Student: A tyrosine on a loop of the target sits among side chains from both antibody chains. The target is a DUF4177 domain-containing protein from Blastomonas, possibly just one domain of it: MRIPDSRPYPVNATRGDYAVQWEYKLVTETLNADQLNEFGADGWELVMVVSPAHYVFHYFFKRGLRD

The starting antibody Fv is: VH: QVQLQESGPGLVKPSETLSLTCTVSGGSISSSGYSWGWIRQPPGKGLEWIGSIDSILRTGYNPSLKSRVTISVDTSKNQFSLKMNSMTAADTAVYYCARVGEYYDEGSIPPLPVYFAYWGQGTLVTVSS VL: QSALTQPPSVSGAPGQRVAISCTGSSANIGNGMKVHWYQQLPRTAPKLLIYGGNNRASGVPDRFSGSQSGTSASLVITGLQPEDEADYFCQSLDTKIIKLVFGTGTKVTVL

A model of the two together, with the target as the first chain:
């Protein structure tokens, strides 16, 4: 199964002598545990799930930027 | 025990709007956690999901029908309703209302209940001039 | 149009075993969602038979059983009885297009 295609939105968060930057991803297809684990293996942390309609879930992920 | 009964016109003219109501008895439509659905079956054919509505009034619709379907709830009358615009002969079917069951399927995260545990008797709607 | 595929008919003599297949895809059965089954006796509404892949609804005899693996599911009736003559539909959720999908239906004939 393939991870749904979406573009990250980098949001800058800075702390002290180093910058911690996050990128975010929104997935709007319904996911199962195997798919969530695939996102996790690619470094994505699930931040929030919202349900804007019946049977519909939107998944918000974040991942640290390493540059 | 929860019982469901469809009511509405049996005959609708082409291009007009179908309005059906499902009256729920033996239980409250506003009970926590329950979802309600509409399903149709053309004579001699299979079942087609039209849409569902949950206990906080979020709706889910069959993508092929979504542009012309509205499902709503009237808690004061213990009813939920189907409105379907632009009816054609292809919409001739028996229309059923149903209550979604209580088993939560873990194939979705969060888990969801997605099956129909109780059904009305059905009402035939014919689209004809 | 997205539907789960079932054989149009199956038949068996009283006491025999029949099986009904329900074939889908990675978007509806192969995604981990459970399959549900309905029995529709002639001129009546569908009735829930199996939910959650293998759980019998209240009042359903244990000669009815469900299973699923990969992208397919099966309903098995053992000890076939005359009153089992009906149409049977499988059902799941398609998680890619967000649609509750039914099978094409199978008529069971008791010979």
């Amino acid at each position: 199964m393939r991870i749904p295609d979406s573009r990250p939105y980098p949001v800058n968060a800075t702390r002290g002598d180093y910058a911690v930057q996050w990128e975010y991803k929104l997935v709007t297809e319904t996911l199962n545990a195997d798919q969530l684990n695939e996102f996790g293996a690619d470094g994505w942390e699930l931040v929030m799930v919202v349900s804007p309609a019946h049977y519909v879930f939107h998944y918000f992920f974040k991942r640290g930027l390493r540059d | 025990q929860v019982q469901l009964q469809e009511s509405g016109p049996g005959l609708v003219k082409p291009s007009e709007t179908l309005s059906l109501t499902c009256t729920v008895s033996g239980g409250s439509i506003s009970s926590s956690g329950y979802s309600w659905g509409w399903i149709r079956q053309p004579p001699g054919k299979g079942l087609e999901w039209i849409g569902s509505i949950d206990s906080i009034l979020r709706t889910g619709y069959n993508p092929s029908l979504k542009s012309r379907v509205t499902i709503s709830v009237d808690t004061s009358k213990n009813q939920f309703s189907l409105k379907m615009n632009s009816m054609t002969a292809a919409d001739t079917a028996v229309y059923y209302c149903a209550r979604v069951g209580e088993y939560y399927d873990e194939g979705s995260i969060p888990p969801l209940p997605v099956y129909f545990a109780y059904w009305g008797q059905g009402t035939l709607v014919t689209v004809s001039s | 149009q997205s539907a789960l595929t079932q054989p149009p008919s199956v038949s068996g003599a009283p006491g025999q075993r029949v099986a009904i297949s329900c074939t889908g895809s990675s978007a509806n059965i192969g995604n981990g969602m459970k399959v549900h089954w309905y029995q529709q006796l002639p001129r009546t509404a569908p009735k829930l038979l199996i939910y959650g892949g293998n759980n019998r609804a209240s009042g359903v005899p244990d000669r009815f059983s469900g299973s699923q693996s990969g992208t397919s599911a099966s309903l098995v009736i053992t000890g076939l009885q005359p009153e089992d003559e009906a149409d049977y539909f499988c059902q799941s959720l398609d998680t890619k297009i967000i649609k509750l999908v039914f099978g094409t239906g199978t008529k069971v004939t008791v010979l």

Tutor: That is Tyr55. Numbering is sequential along each chain, with H: marking heavy-chain residues, L: light-chain residues, and no prefix the target's. All the structures and shifts in binding here come from computation, not measurement. Each candidate is compared with the template, the best design so far.

Student: What is your verdict on L:isoleucine 98 to aspartate: a help, a hindrance, or neither?

Tutor: A large hindrance, by prediction. L:Ile98, in CDR-L3, rests against Tyr55, and with aspartate the complex cannot be placed reliably. A charge beside that ring may be costly to shield from water.

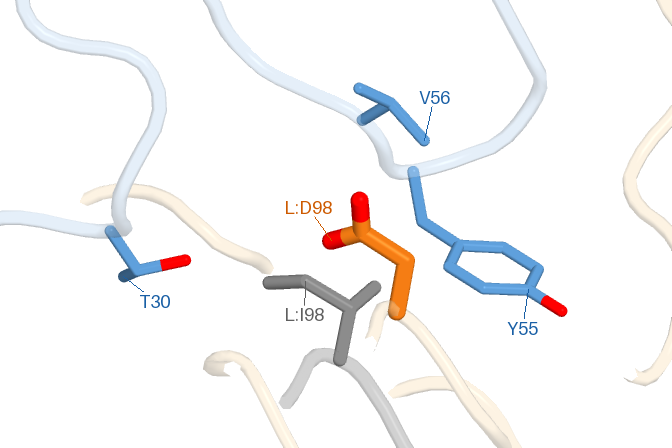
L:isoleucine 98 to aspartate near Tyr55 and Val56, with the old side chain gray, the new one orange and target residues blue. The close-ups each come from a single predicted structure, whose polar contacts are dashed; the description keeps to bonds found in a majority of the models.

Student: Is the H:leucine 112 to valine candidate predicted to bind more strongly?

Tutor: No, it appears comparable. This CDR-H3 position lies against Tyr55 and Phe57, and valine still reaches both. A smaller hydrophobic side chain seems sufficient, but the template keeps leucine.

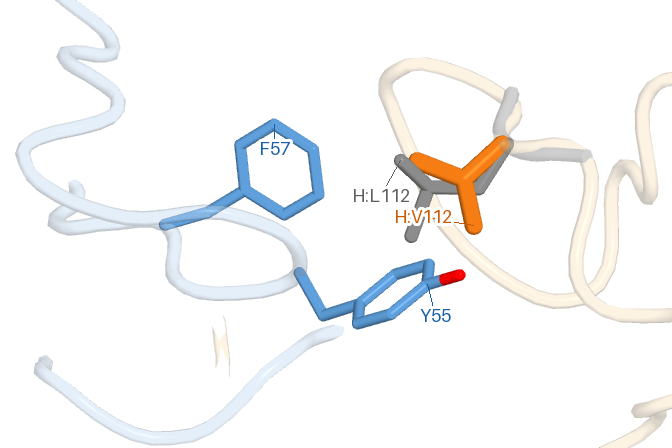
H:leucine 112 to valine beside Tyr55 and Phe57.

Student: After L:leucine 93 to tyrosine, how well does the antibody bind?

Tutor: Better than before, the model predicts. The leucine, in CDR-L3, has no consistent contact with the target. Tyrosine leans on Thr30 and hydrogen bonds to both Thr30 and the backbone of Tyr55, while L:Ile98 gains contact with Val56. A longer side chain with a polar tip apparently bridges two target loops. This becomes the template.

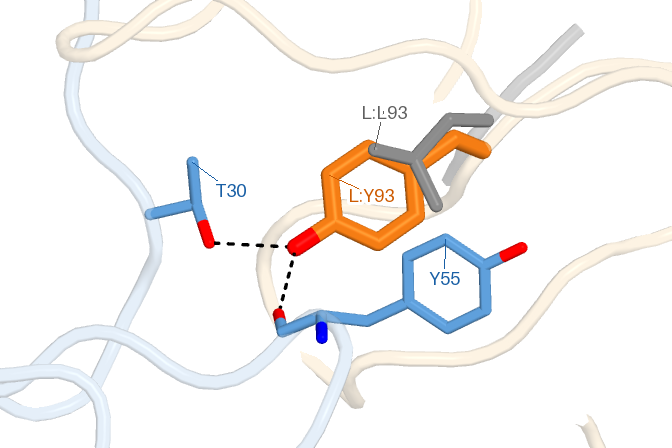
L:leucine 93 to tyrosine with Thr30 and Tyr55.

Student: Does L:isoleucine 98 to glycine reduce affinity?

Tutor: No, predicted affinity seems steady. Isoleucine sits against Tyr55 and Val56, whereas glycine only grazes them. That packing looks dispensable, so aspartate's trouble is more likely what it adds than what it removes. The template stays as it is.

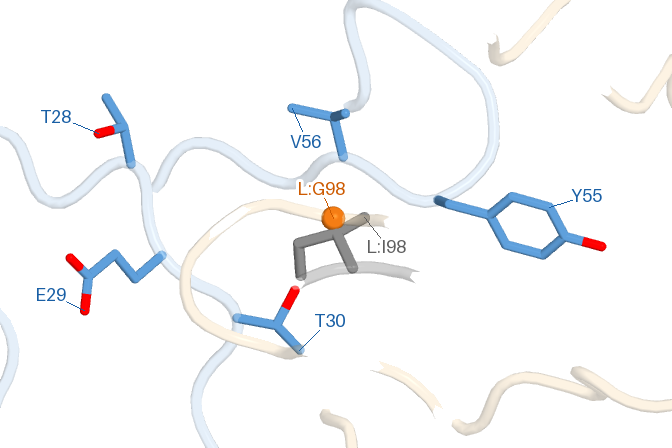
L:isoleucine 98 to glycine near Thr30, Tyr55 and Val56.

Student: True or false: H:serine 108 to threonine with L:tyrosine 93 to proline would outperform the template.

Tutor: False, it is predicted to underperform badly. H:Ser108 in CDR-H3 only brushes Thr30, Leu31 and Phe57, while L:Tyr93 supplies the bridge. No dependable complex emerges. Proline cannot make tyrosine's side-chain hydrogen bonds and may distort the loop, though threonine could share the blame.

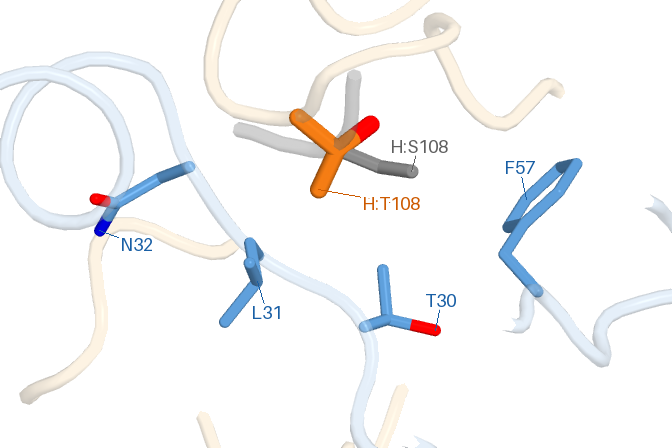
H:serine 108 to threonine near Thr30, Leu31 and Phe57.

Student: After H:valine 100 to leucine and H:proline 110 to valine, is binding more or less avid?

Tutor: Much less avid, in the model. Both are in CDR-H3, where H:Val100 skims Tyr55 and H:Pro110 lies against Phe57. The candidate's placement is uncertain. Proline may hold the loop in shape, or leucine may crowd its base; the pair cannot tell us which.

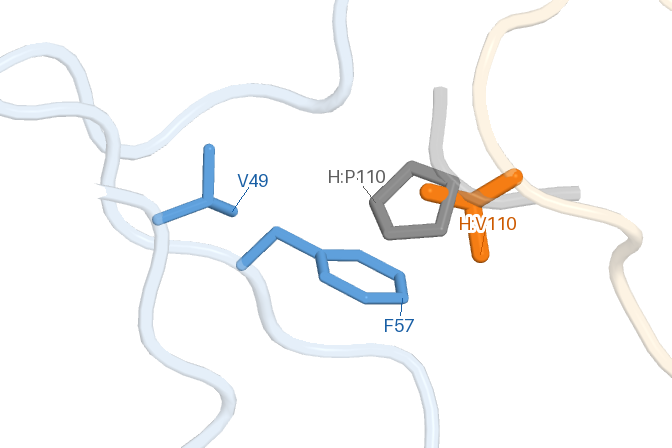
H:proline 110 to valine near Val49 and Phe57.

Student: Do H:proline 113 to leucine and L:lysine 96 to arginine help or hinder?

Tutor: They are predicted to hinder greatly. H:Pro113 in CDR-H3 has only glancing contact with Tyr55, and L:Lys96 in CDR-L3 rests on Glu29. The model finds no convincing arrangement afterwards. Arginine keeps the positive charge beside the glutamate, so I suspect lost proline rigidity, but neither change is tested alone.

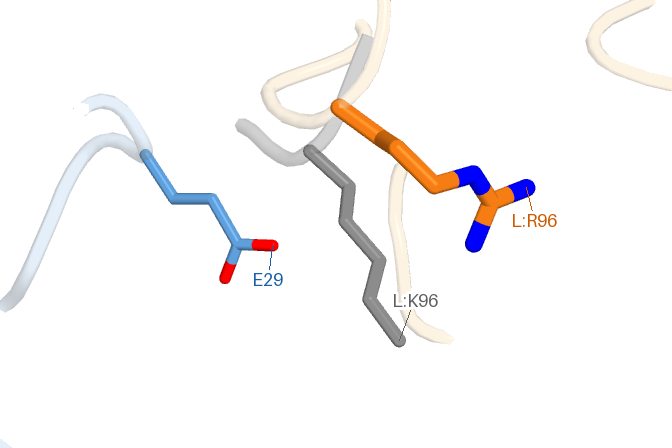
L:lysine 96 to arginine beside Glu29.

Student: Is H:glycine 60 to phenylalanine with L:leucine 100 to glycine predicted to strengthen binding?

Tutor: No, it appears far weaker. H:Gly60 in CDR-H2 lies just within reach of His54, and L:Leu100 in CDR-L3 supports Tyr55. The candidate has no trustworthy docking. It may add too much bulk by the histidine, leave a hollow by the tyrosine, or both.

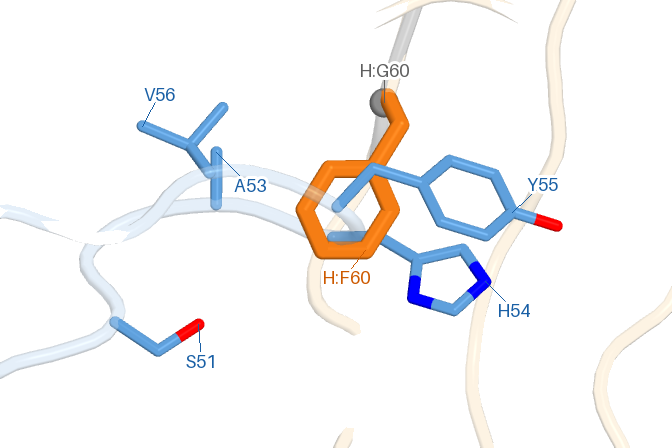
H:glycine 60 to phenylalanine, laid onto the earlier design's pose near His54 and Tyr55.

Student: How well does it bind after H:leucine 112 to serine?

Tutor: Far less well, the prediction suggests. Leucine's contacts with Tyr55 and Phe57 give way to a complex that cannot be modelled with confidence. Since valine is tolerated, these rings probably need a hydrophobic partner, and serine is too small and polar.

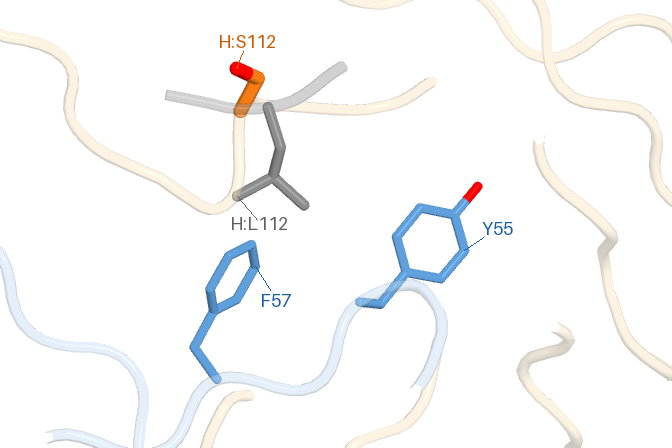
H:leucine 112 to serine beside Tyr55 and Phe57.

Student: Does H:arginine 58 to tyrosine with H:proline 113 to glutamate reduce affinity?

Tutor: Yes, computed affinity drops sharply. H:Arg58 in CDR-H2 hydrogen bonds to the side chain and backbone of Ser51 and lies along Ala53 and His54. The candidate's contacts are too uncertain to read. Losing those bonds could hurt, as could replacing a proline near Tyr55 with a charge.

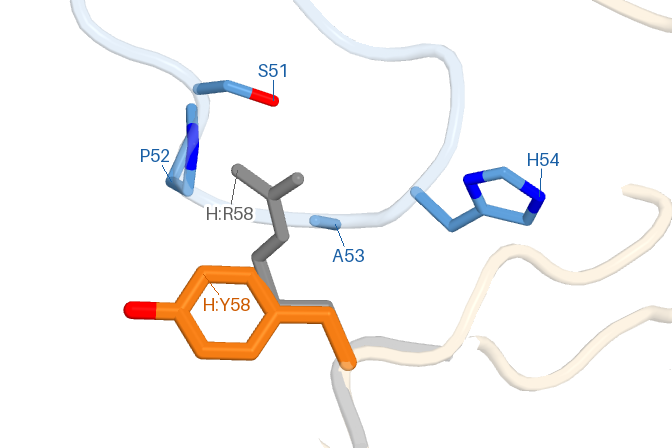
H:arginine 58 to tyrosine, laid onto the earlier design's pose near Ser51, Ala53 and His54.

Student: True or false: L:leucine 100 to lysine would beat the template.

Tutor: False, it is expected to underperform. Lysine keeps leucine's contact with Tyr55 and adds a hydrogen bond to it, but L:Ile98 loses its own contact with that residue. The new bond probably fails to repay the cost of burying a charge.

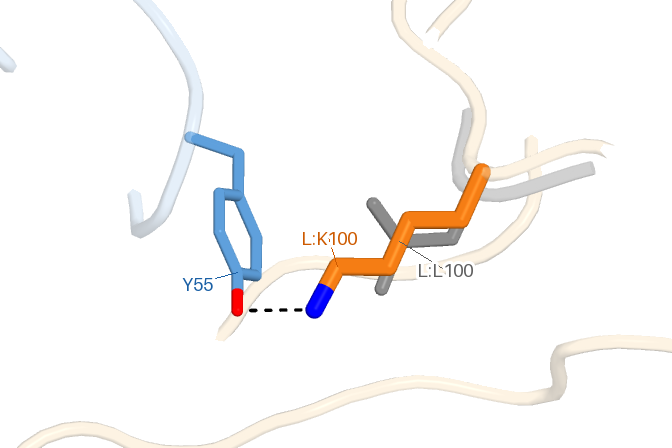
L:leucine 100 to lysine beside Tyr55.

Student: With H:aspartate 54 to phenylalanine and H:threonine 59 to serine, does it bind more or less avidly?

Tutor: Far less avidly, by prediction. In CDR-H2, H:Asp54 sits against His54, and H:Thr59 forms a backbone-to-backbone hydrogen bond with it. No reliable binding mode is found. Serine could in principle keep that bond, so crowding by phenylalanine is plausible, though unproven.

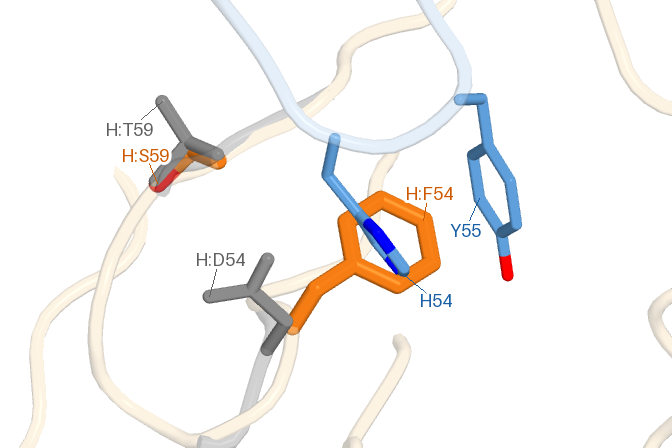
H:aspartate 54 to phenylalanine and H:threonine 59 to serine, laid onto the earlier design's pose near His54 and Tyr55.

Student: And your verdict on H:glycine 107 to leucine with L:threonine 95 to aspartate?

Tutor: A major predicted hindrance. H:Gly107 in CDR-H3 passes lightly by Leu31 and Asn32. L:Thr95 in CDR-L3 nestles against Thr30, their backbones hydrogen bonded. The candidate's position on the target is unresolved. Leucine might strain a turn that needs glycine, or aspartate might suit the Thr30 contact poorly.

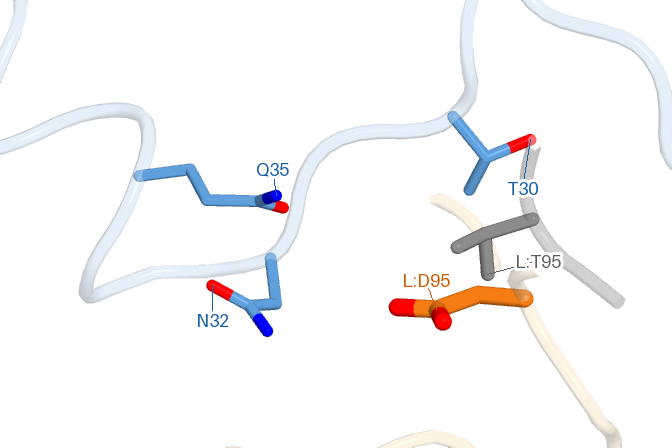
L:threonine 95 to aspartate near Thr30, Asn32 and Gln35.

Student: Is H:arginine 58 to lysine predicted to bind more strongly?

Tutor: No, it looks about the same. Lysine preserves the hydrogen bonds to Ser51 and the contact with Ala53, losing the one with His54. Either long, positive hydrogen-bond donor seems to serve, and the template keeps arginine.

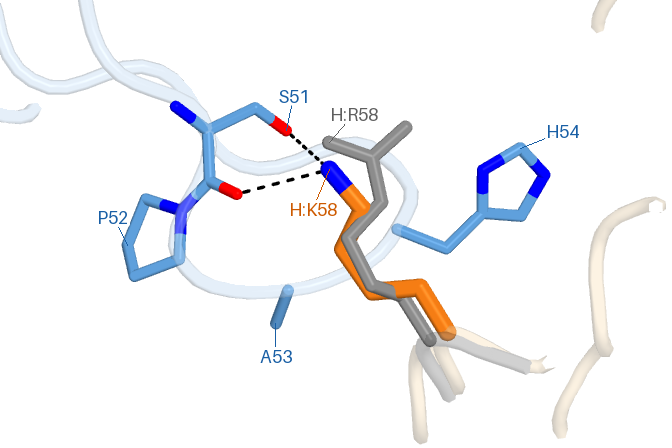
H:arginine 58 to lysine near Ser51, Ala53 and His54.

Student: How does it fare after H:leucine 112 to isoleucine and L:isoleucine 98 to glycine?

Tutor: Predicted binding is better than before. H:Ile112 keeps contact with Tyr55 and Phe57, while L:Gly98 hardly meets Tyr55 or Val56. The backbone of H:Pro113 gains a hydrogen bond to Tyr55, and H:Ser52 stops resting against that residue, suggesting that the ring settles differently. Glycine alone is neutral, so the gain may come from isoleucine or from the combination. Both enter the template.

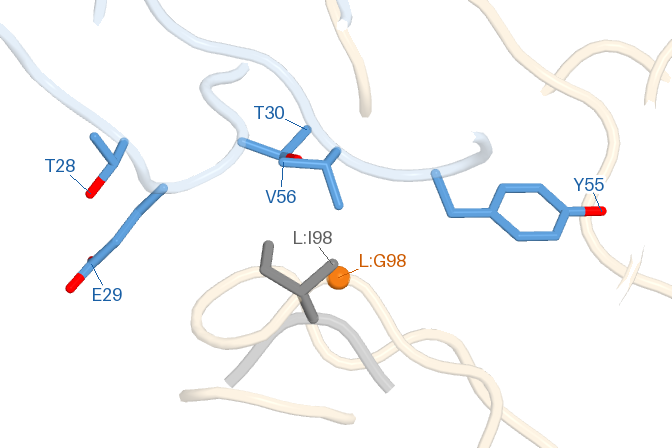
L:isoleucine 98 to glycine near Thr30, Tyr55 and Val56.

Student: Does H:arginine 58 to tyrosine with L:tyrosine 93 to leucine reduce affinity?

Tutor: Yes, modelled affinity falls steeply. H:Tyr58 loses the hydrogen bonds to Ser51 and only skirts Ser51 and His54. L:Leu93 still touches Tyr55 but abandons Thr30 and the bridging hydrogen bonds. H:Pro113 loses its bond to Tyr55 too, and a new one from H:Asp54 to His54 evidently cannot compensate. Undoing the earlier gain at L:93 probably contributes, but the share due to H:Tyr58 is unknown.

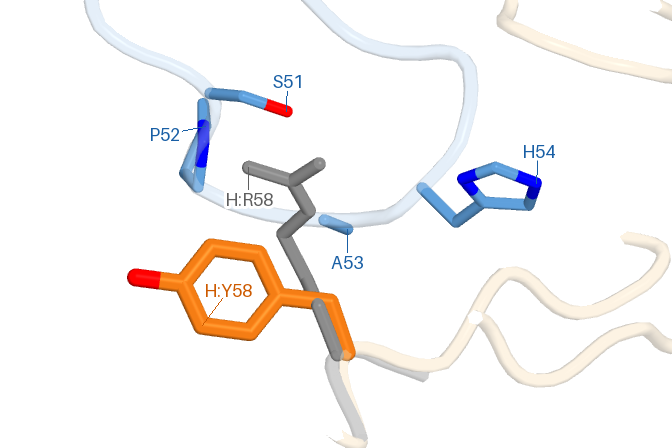
H:arginine 58 to tyrosine near Ser51, Ala53 and His54.

Student: Which design comes out best overall?

Tutor: The template carrying L:Tyr93, L:Gly98 and H:Ile112. It is predicted to bind far better than the start, with moderate confidence in its interface. Its sequence is: VH: QVQLQESGPGLVKPSETLSLTCTVSGGSISSSGYSWGWIRQPPGKGLEWIGSIDSILRTGYNPSLKSRVTISVDTSKNQFSLKMNSMTAADTAVYYCARVGEYYDEGSIPPIPVYFAYWGQGTLVTVSS VL: QSALTQPPSVSGAPGQRVAISCTGSSANIGNGMKVHWYQQLPRTAPKLLIYGGNNRASGVPDRFSGSQSGTSASLVITGLQPEDEADYFCQSYDTKIGKLVFGTGTKVTVL

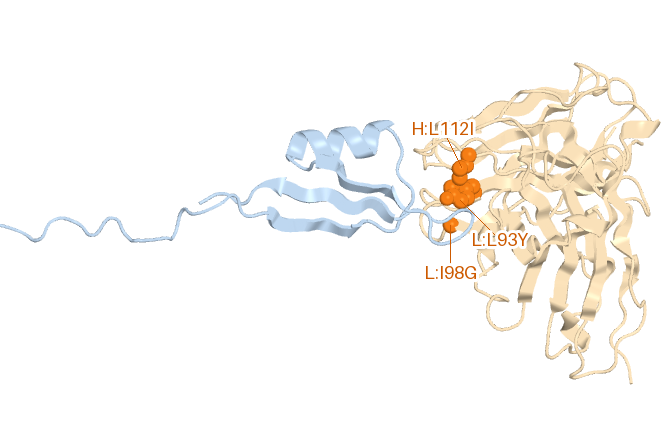
The final complex, with the target pale blue, the antibody pale orange and side chains that differ from the start as orange spheres.

Student: So what does this target want from a binder?

Tutor: The predictions favor hydrophobic surroundings for Tyr55 and Phe57: isoleucine, leucine or valine at H:112 and leucine at L:100, alongside H:Trp49, H:Pro110 and H:Val114. They favor tyrosine at L:93 to link Thr30 with the Tyr55 backbone, and arginine or lysine at H:58 to reach Ser51. L:98 can do without a side chain.

The modelled interface also rests on backbone hydrogen bonds from H:Thr59 to His54, H:Ile109 to Leu31 and Tyr59, and L:Thr95 to Thr30, so loop shape probably matters. The predictions argue against charge at L:98 or L:100 and against serine at H:112. More tentatively, since the evidence comes from paired changes, avoid replacing the prolines at H:110 and H:113 or adding bulk beside His54.